Reshaping a minibinder against ClpS

ClpS from Gammaproteobacteria is an adapter protein that delivers substrates to the ATP-dependent Clp protease. The site considered here is mostly helical, with loops at its edge, and mixes hydrophobic side chains with polar and charged ones.

Target sequence: MTFRQNDNFSTKLSSEDTDSSKPDAHHEDGLVVQEAMPELKEPPMYQVVLLNDDFTPMEFVVEVLLKFFSKDKVQATQIMLQVHHEGKGICGKYTCEIAETKVNQVNEYSRENSHPLMTIMEKSE

Starting binder, 66 residues: NPSEYPLSEEQWDELVRIVREDLIEIVGEKLGAEAAREVEEELEELGAEEFVERAEELLDELAEIQ

This is the structural model for those sequences.
Amino acid sequence: MTFRQNDNFSTKLSSEDTDSSKPDAHHEDGLVVQEAMPELKEPPMYQVVLLNDDFTPMEFVVEVLLKFFSKDKVQATQIMLQVHHEGKGICGKYTCEIAETKVNQVNEYSRENSHPLMTIMEKSE
Amino acid sequence: NPSEYPLSEEQWDELVRIVREDLIEIVGEKLGAEAAREVEEELEELGAEEFVERAEELLDELAEIQ
Repeated sequence: MTFRQNDNFSTKLSSEDTDSSKPDAHHEDGLVVQEAMPELKEPPMYQVVLLNDDFTPMEFVVEVLLKFFSKDKVQATQIMLQVHHEGKGICGKYTCEIAETKVNQVNEYSRENSHPLMTIMEKSE
Repeated sequence: NPSEYPLSEEQWDELVRIVREDLIEIVGEKLGAEAAREVEEELEELGAEEFVERAEELLDELAEIQ
């Protein structure tokens, strides 16, 4: 038996059948059911924010958005308007390491071009 | 609304020029040269406040074109 210690081989069938469940879902084996996917949690996320200033040319702001934040021209122009309307504009949302890299790249690129443009990162969770 | 933007008169002139250039380029790329010319003519007739409102509407519409 199967389950039976003795007739186990032949009668294992009943337990196979159902298993309760599980059919087919391959059982038993315990290994069979790893179907529940754990709920994934996002890592902490950060927004990169462009700050308005009175000296950086608006064309440069658009260029930065195209070059570093994967914006198309429509999006870049909209964000440039937001920067002037609200004093700041959201450039994108990234994990911490990527946001930090983008802030450093943009601020360095701005200084290389003699502009005071600043970006910062803020936790957005 | 231009009166809510914290810009000097010279900065307003720069903003209008850059946004107009961007809009004409985008419309030309997405909708063709005749549409770009029509948009250019429409925008030329607007005062600054009306220009910004219309530009924002156009950008929202263009953002929806795939």

All structures and binding effects described here come from a prediction model, not from laboratory experiments.

The binder's first helix lies against target Met58, Glu59, Lys73, Val74, Thr77, Leu81 and His84. Its third helix meets target Val74, Thr77 and Gln78, and its opening loop reaches target His84 and His85. Each candidate is built from the best design so far and compared with it. Substitutions always refer to the binder.

The first candidate combines D22N and D60N. Binder Asp22 forms a salt bridge with target Lys73 and a hydrogen bond to target Thr77, while binder Asp60 hydrogen-bonds to target Gln78. The change seems to help predicted binding, and both substitutions are kept. The new amides preserve the hydrogen bonds, though the salt bridge goes. Binder Gln11 gains a hydrogen bond to target Asp54, and binder Leu7 loosens from target His84. Neutral amides may be cheaper to bury than acids, but neither substitution can be credited alone.

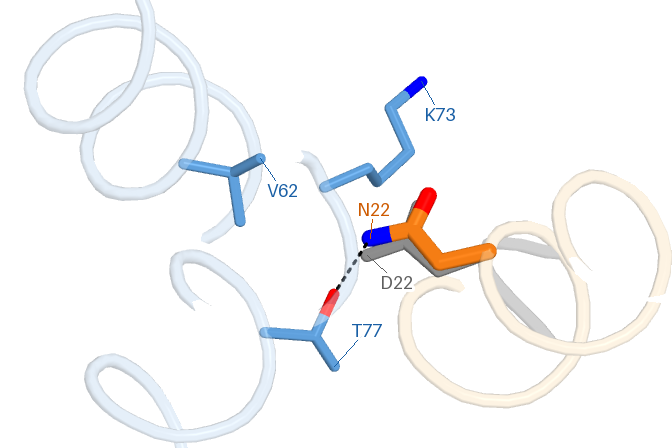
D22N near target Val62, Lys73 and Thr77, with the old side chain gray, the new one orange and target residues blue. Throughout, dashed lines are the polar contacts of just the one model drawn; the text goes by what most predictions agree on, which may be fewer bonds.

L59Q replaces a leucine that rests against target Val74, Thr77 and Gln78. Compared with the best design so far, it produces much looser predicted binding. The model cannot place the binder reliably. Glutamine probably brings a polar group into a spot that favors hydrocarbon.

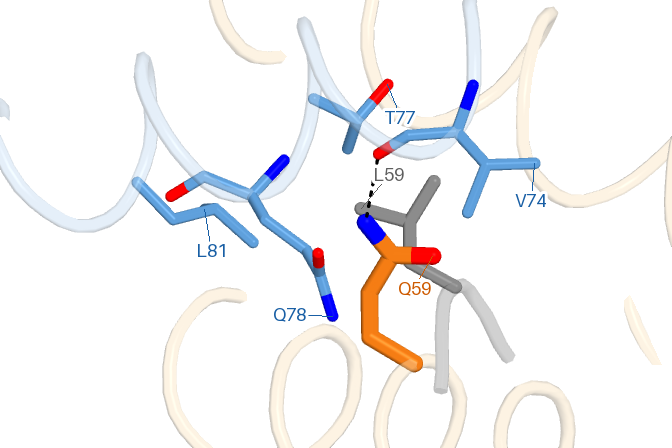
L59Q beside target Val74, Thr77, Gln78 and Leu81.

Next come E14Q, L15F, E21I and E25K. Binder Glu14 hydrogen-bonds to the backbone of target Met58, and binder Leu15 touches target Met58 and Leu81. Binder Glu21 sits near the like-charged target Glu59, while binder Glu25 pairs with target Lys73. Computed affinity worsens greatly, and no dependable pose emerges. Turning the attraction to Lys73 into repulsion is one plausible cause.

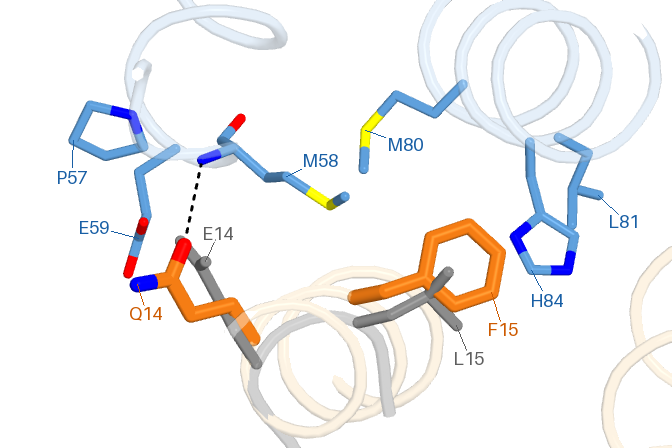
L15F and E14Q among target Pro57, Met58, Glu59, Met80, Leu81 and His84.

E14F, E21R, N22V and L59A alter the binder residues facing target Met58, Glu59, Lys73 and Thr77, along with the leucine over target Val74. Together they sharply weaken predicted binding, leaving the binder's position uncertain. Phenylalanine and valine side chains cannot make the old hydrogen bonds, and alanine would fill little of the leucine's space, so several causes are possible.

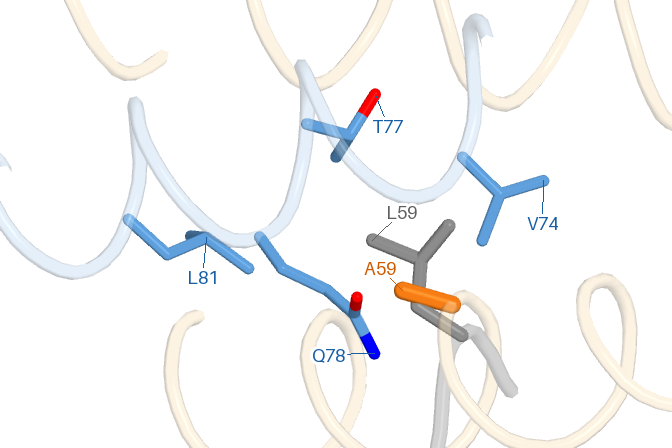
L59A with target Val74, Thr77, Gln78 and Leu81.

Another candidate carries E14Y, R17Y, L59F and L62K. Binder Glu14 and Leu59 hold their contacts with target Met58 and the Val74 patch, whereas binder Arg17 and Leu62 only graze target Glu59 and Val74, respectively. Versus the best design so far, it is predicted to bind far worse. No convincing complex forms, perhaps because the rings are too bulky.

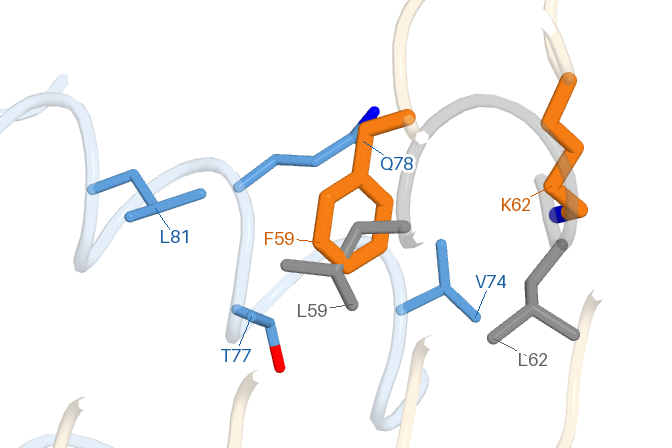
L59F and L62K near target Val74, Thr77, Gln78 and Leu81.

L7F, L15Q, I26V and N60D follow. Binder Leu7 brushes target His84, binder Leu15 contacts target Met58 and Leu81, binder Ile26 contacts target Lys73 and Val74, and binder Asn60 bonds to target Gln78. Predicted affinity goes down steeply. The binder shifts, laying Phe7 along the target loop from Asp54 to Pro57. Its Gln15 loses Leu81 and bonds to the Met58 backbone in place of binder Glu14, while its Val26 no longer reaches Val74. The new loop contacts apparently cannot repay the lost hydrophobic packing.

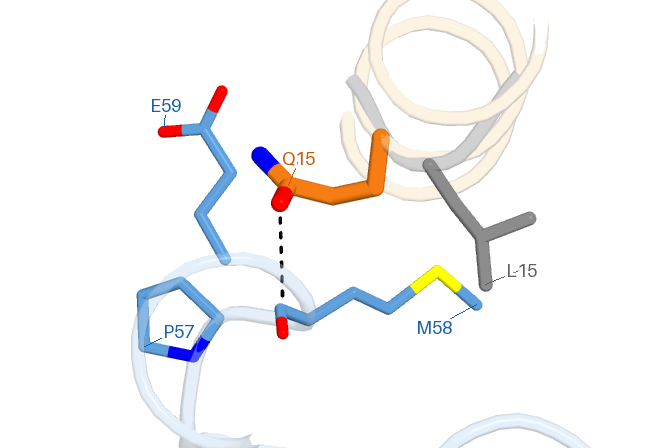
L15Q near target Pro57, Met58 and Glu59, with the old binder laid onto the new pose.

L59F and L62K now appear as a pair, replacing the leucine on target Val74, Thr77 and Gln78 and the one that skims Val74. The change seems to hurt badly in the prediction, again with no trustworthy pose. The earlier tyrosines at binder positions 14 and 17 are therefore not needed for a collapse.

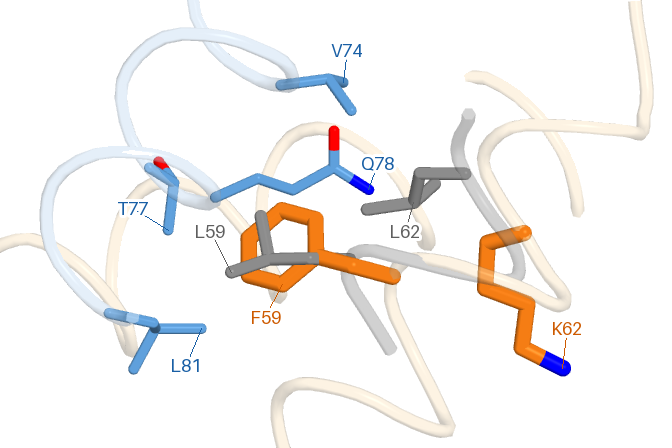
L59F and L62K beside target Val74, Thr77, Gln78 and Leu81.

L59Y alone puts an aromatic ring where the leucine meets target Val74, Thr77 and Gln78. It produces much looser modelled binding than the best design so far. Tyrosine touches the same residues, so the contacts do not explain the loss. A rigid, flat ring may simply fit less well.

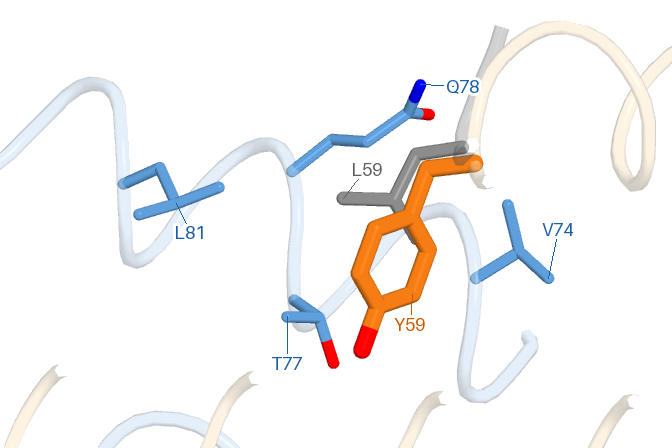
L59Y against target Val74, Thr77, Gln78 and Leu81.

I26F enlarges the binder side chain lying on target Lys73 and Val74. Computed affinity worsens greatly. Phenylalanine keeps both partners and some packing appears elsewhere, while binder Gln11 loses its hydrogen bond to target Asp54. The ring may disturb how the helix sits, though the contacts give no clear cause.

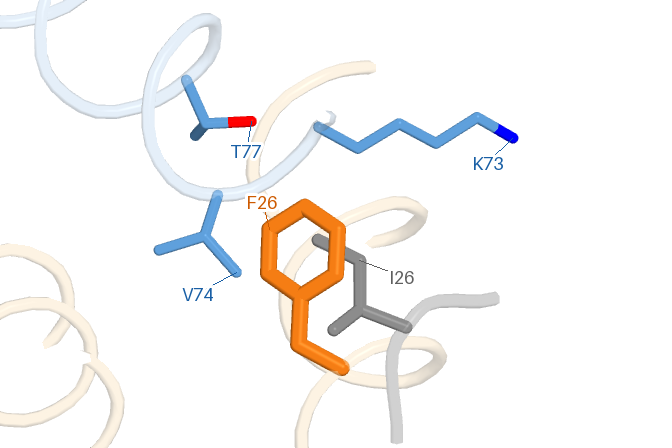
I26F with target Lys73, Val74 and Thr77.

L59I swaps the leucine on target Val74, Thr77 and Gln78 for its isomer. It weakens predicted binding, though less than the other replacements tried here. Isoleucine keeps those contacts, but binder Leu15 loses its packing against target Met58 and Leu81. Branching nearer the backbone may tilt the binder, suggesting that shape matters as well as hydrophobicity.

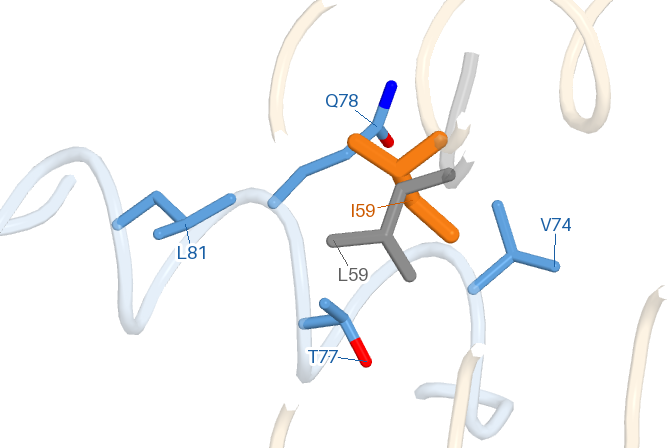
L59I against target Val74, Thr77, Gln78 and Leu81.

E4P changes a residue in the binder's opening loop that has no lasting contact with the target. Versus the best design so far, it is predicted to bind better, and it is carried forward. Proline only grazes target His85, but the neighboring binder Tyr5 now also packs against target Leu81. By restricting the backbone, proline may hold that tyrosine in a useful position.

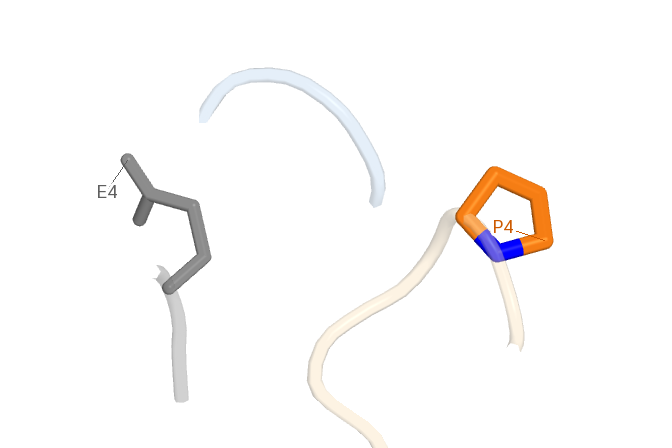
E4P, with the old binder laid onto the new pose and no target residue close enough to draw.

L59F is now tried by itself, replacing the leucine on target Val74, Thr77 and Gln78. Predicted affinity goes far down. Like tyrosine, phenylalanine retains the same neighbors. Since it has no hydroxyl, the ring itself is the likelier problem, and it does harm even without L62K.

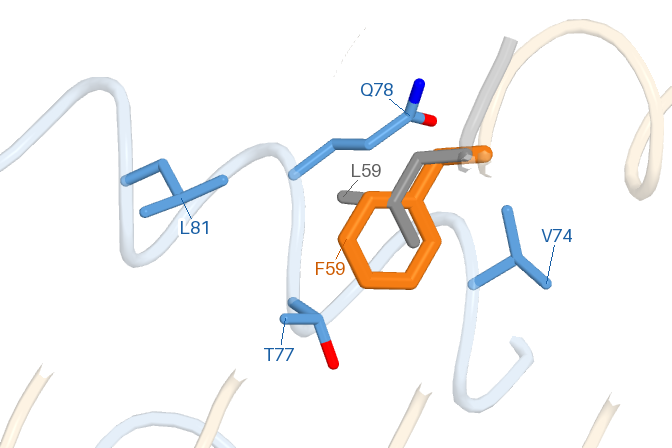
L59F against target Val74, Thr77, Gln78 and Leu81.

E14D, L15S, E56K and A63F arrive together. Binder Glu14 and Leu15 both contact target Met58, Leu15 also covers target Leu81, and binder Glu56 and Ala63 lightly touch target Leu81 and Val74, respectively. The change seems to hurt predicted binding severely, and the model finds no reliable placement. Serine would strip away hydrophobic cover and phenylalanine could crowd the edge, but neither effect is isolated.

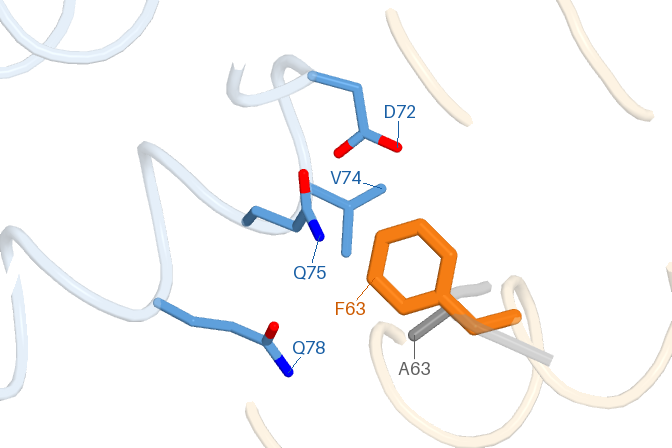
A63F near target Asp72, Val74, Gln75 and Gln78, with the variant laid onto the earlier design's pose.

E56V removes a binder charge that is only just in reach of target Leu81. Compared with the best design so far, it produces roughly equivalent predicted binding and is not adopted. The pose shifts, yet valine remains at the fringe of Leu81, probably too distant for its hydrophobicity to count.

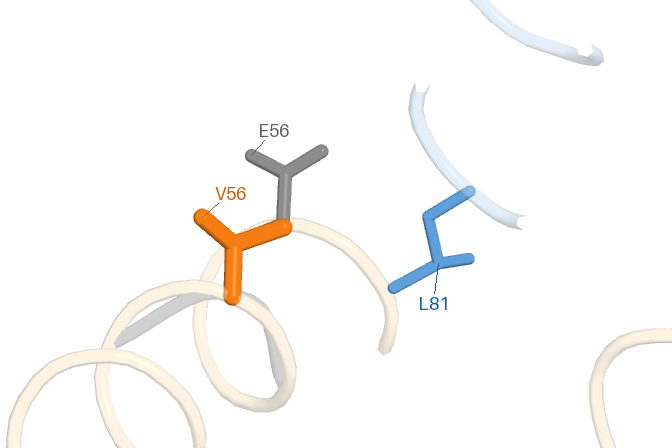
E56V near target Leu81, with the old binder laid onto the new pose.

Y5R, V19I, I26Q and L59G each replace a packing residue. Binder Tyr5 lies on target Leu81, His84 and His85, binder Val19 on Leu81, and binder Ile26 and Leu59 around target Val74. Computed affinity worsens greatly, with no credible pose. Much nonpolar surface disappears at once, and glycine may also destabilize the third helix.

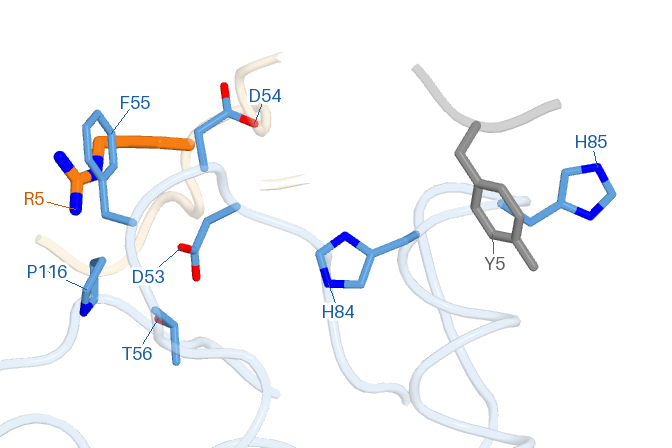
Y5R near target Asp54, Phe55, His84 and His85, with the variant laid onto the earlier design's pose.

E14Q and N60G alter the binder's hydrogen-bonding partners for the target Met58 backbone and target Gln78. The pair weakens predicted binding. Glutamine preserves the Met58 contacts, whereas glycine loses the bond to Gln78. That loss, or glycine's flexibility, is a likely cause, although the missing charge at binder position 14 could contribute.

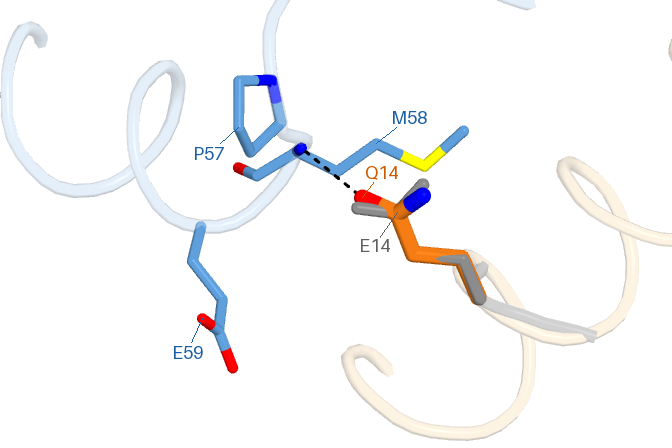
E14Q beside target Pro57, Met58 and Glu59.

The next candidate holds L7M, I18V, E21R and I24V. Binder Leu7 rests on target His84, binder Ile18 and Glu21 both face target Glu59, and binder Ile24 has no steady partner. Versus the best design so far, it is predicted to bind better, and all four substitutions are kept. Binder Met7 and Val18 maintain the packing, binder Arg21 forms a salt bridge with Glu59, and binder Gln11 trades its hydrogen bond to target Asp54 for packing. Replacing repulsion with attraction is an appealing explanation, but E21R is never tested alone and also appeared in a much weaker prediction.

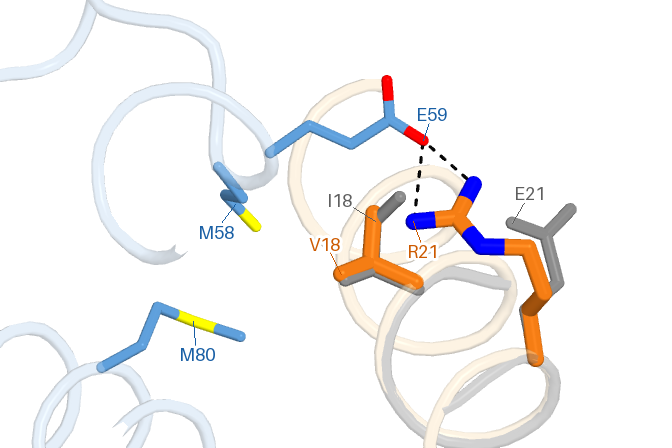
I18V and E21R near target Met58, Glu59 and Met80.

E14D, L15F, R21K and E56K change the binder residues that contact target Met58 and Leu81, bridge to target Glu59 and skim Leu81. Predicted affinity goes down. Binder Asp14 and Lys21 preserve the polar contacts, and binder Phe15 additionally reaches target Met80 and His84, but binder Val19 loses Leu81. The ring may displace its neighbor, though the blame cannot be assigned. More contacts need not mean a better fit.

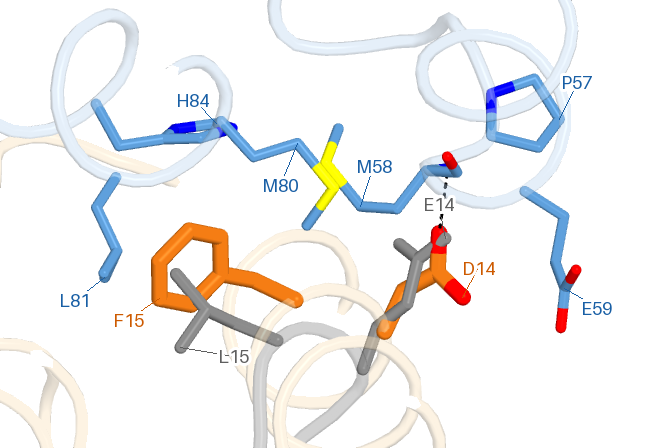
L15F and E14D among target Pro57, Met58, Glu59, Met80, Leu81 and His84.

L62W enlarges a binder residue that only brushes target Val74. The change seems to hurt predicted binding. Tryptophan does pack against Val74, so the contacts leave the decline unexplained.

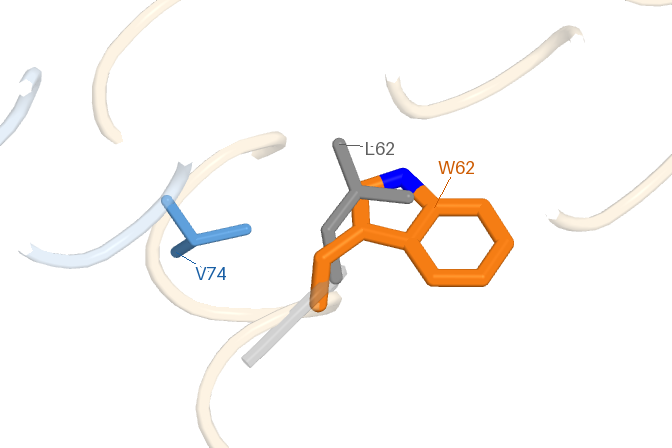
L62W beside target Val74.

The best design overall carries E4P, L7M, I18V, E21R, D22N, I24V and D60N. It is predicted to bind far better than the starting binder, with a confidently modelled interface.

Final sequence: NPSPYPMSEEQWDELVRVVRRNLVEIVGEKLGAEAAREVEEELEELGAEEFVERAEELLNELAEIQ

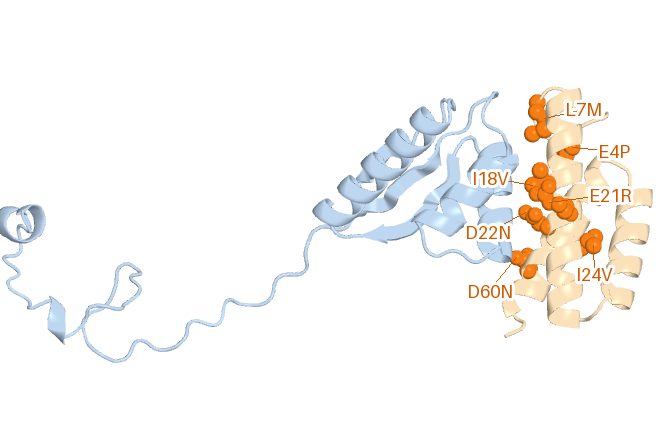
The whole final complex, with the target pale blue, the binder pale orange and side chains that differ from the start as orange spheres.

Against this target, the predictions favor closely fitting aliphatic side chains at the center. The clearest case is binder Leu59 on target Val74, Thr77 and Gln78, where polar, aromatic and even isomeric replacements all fare worse. Binder Ile26 covers target Lys73 and Val74, while binder Leu15 and Val19 cover target Leu81, with Leu15 also on target Met58. Binder Tyr5, perhaps steadied by Pro4, joins Met7 at target His84.

Around this core, the favored design offers hydrogen bonds from binder Glu14 to the target Met58 backbone, from binder Asn22 to target Thr77 and from binder Asn60 to target Gln78. It complements the target's charges with Arg21 opposite target Glu59 and Glu25 opposite target Lys73, although the evidence for these polar choices comes from combined substitutions. The predictions argue against large rings at binder positions 26, 59 and 62, and against candidates that make the hydrophobic core smaller or more polar.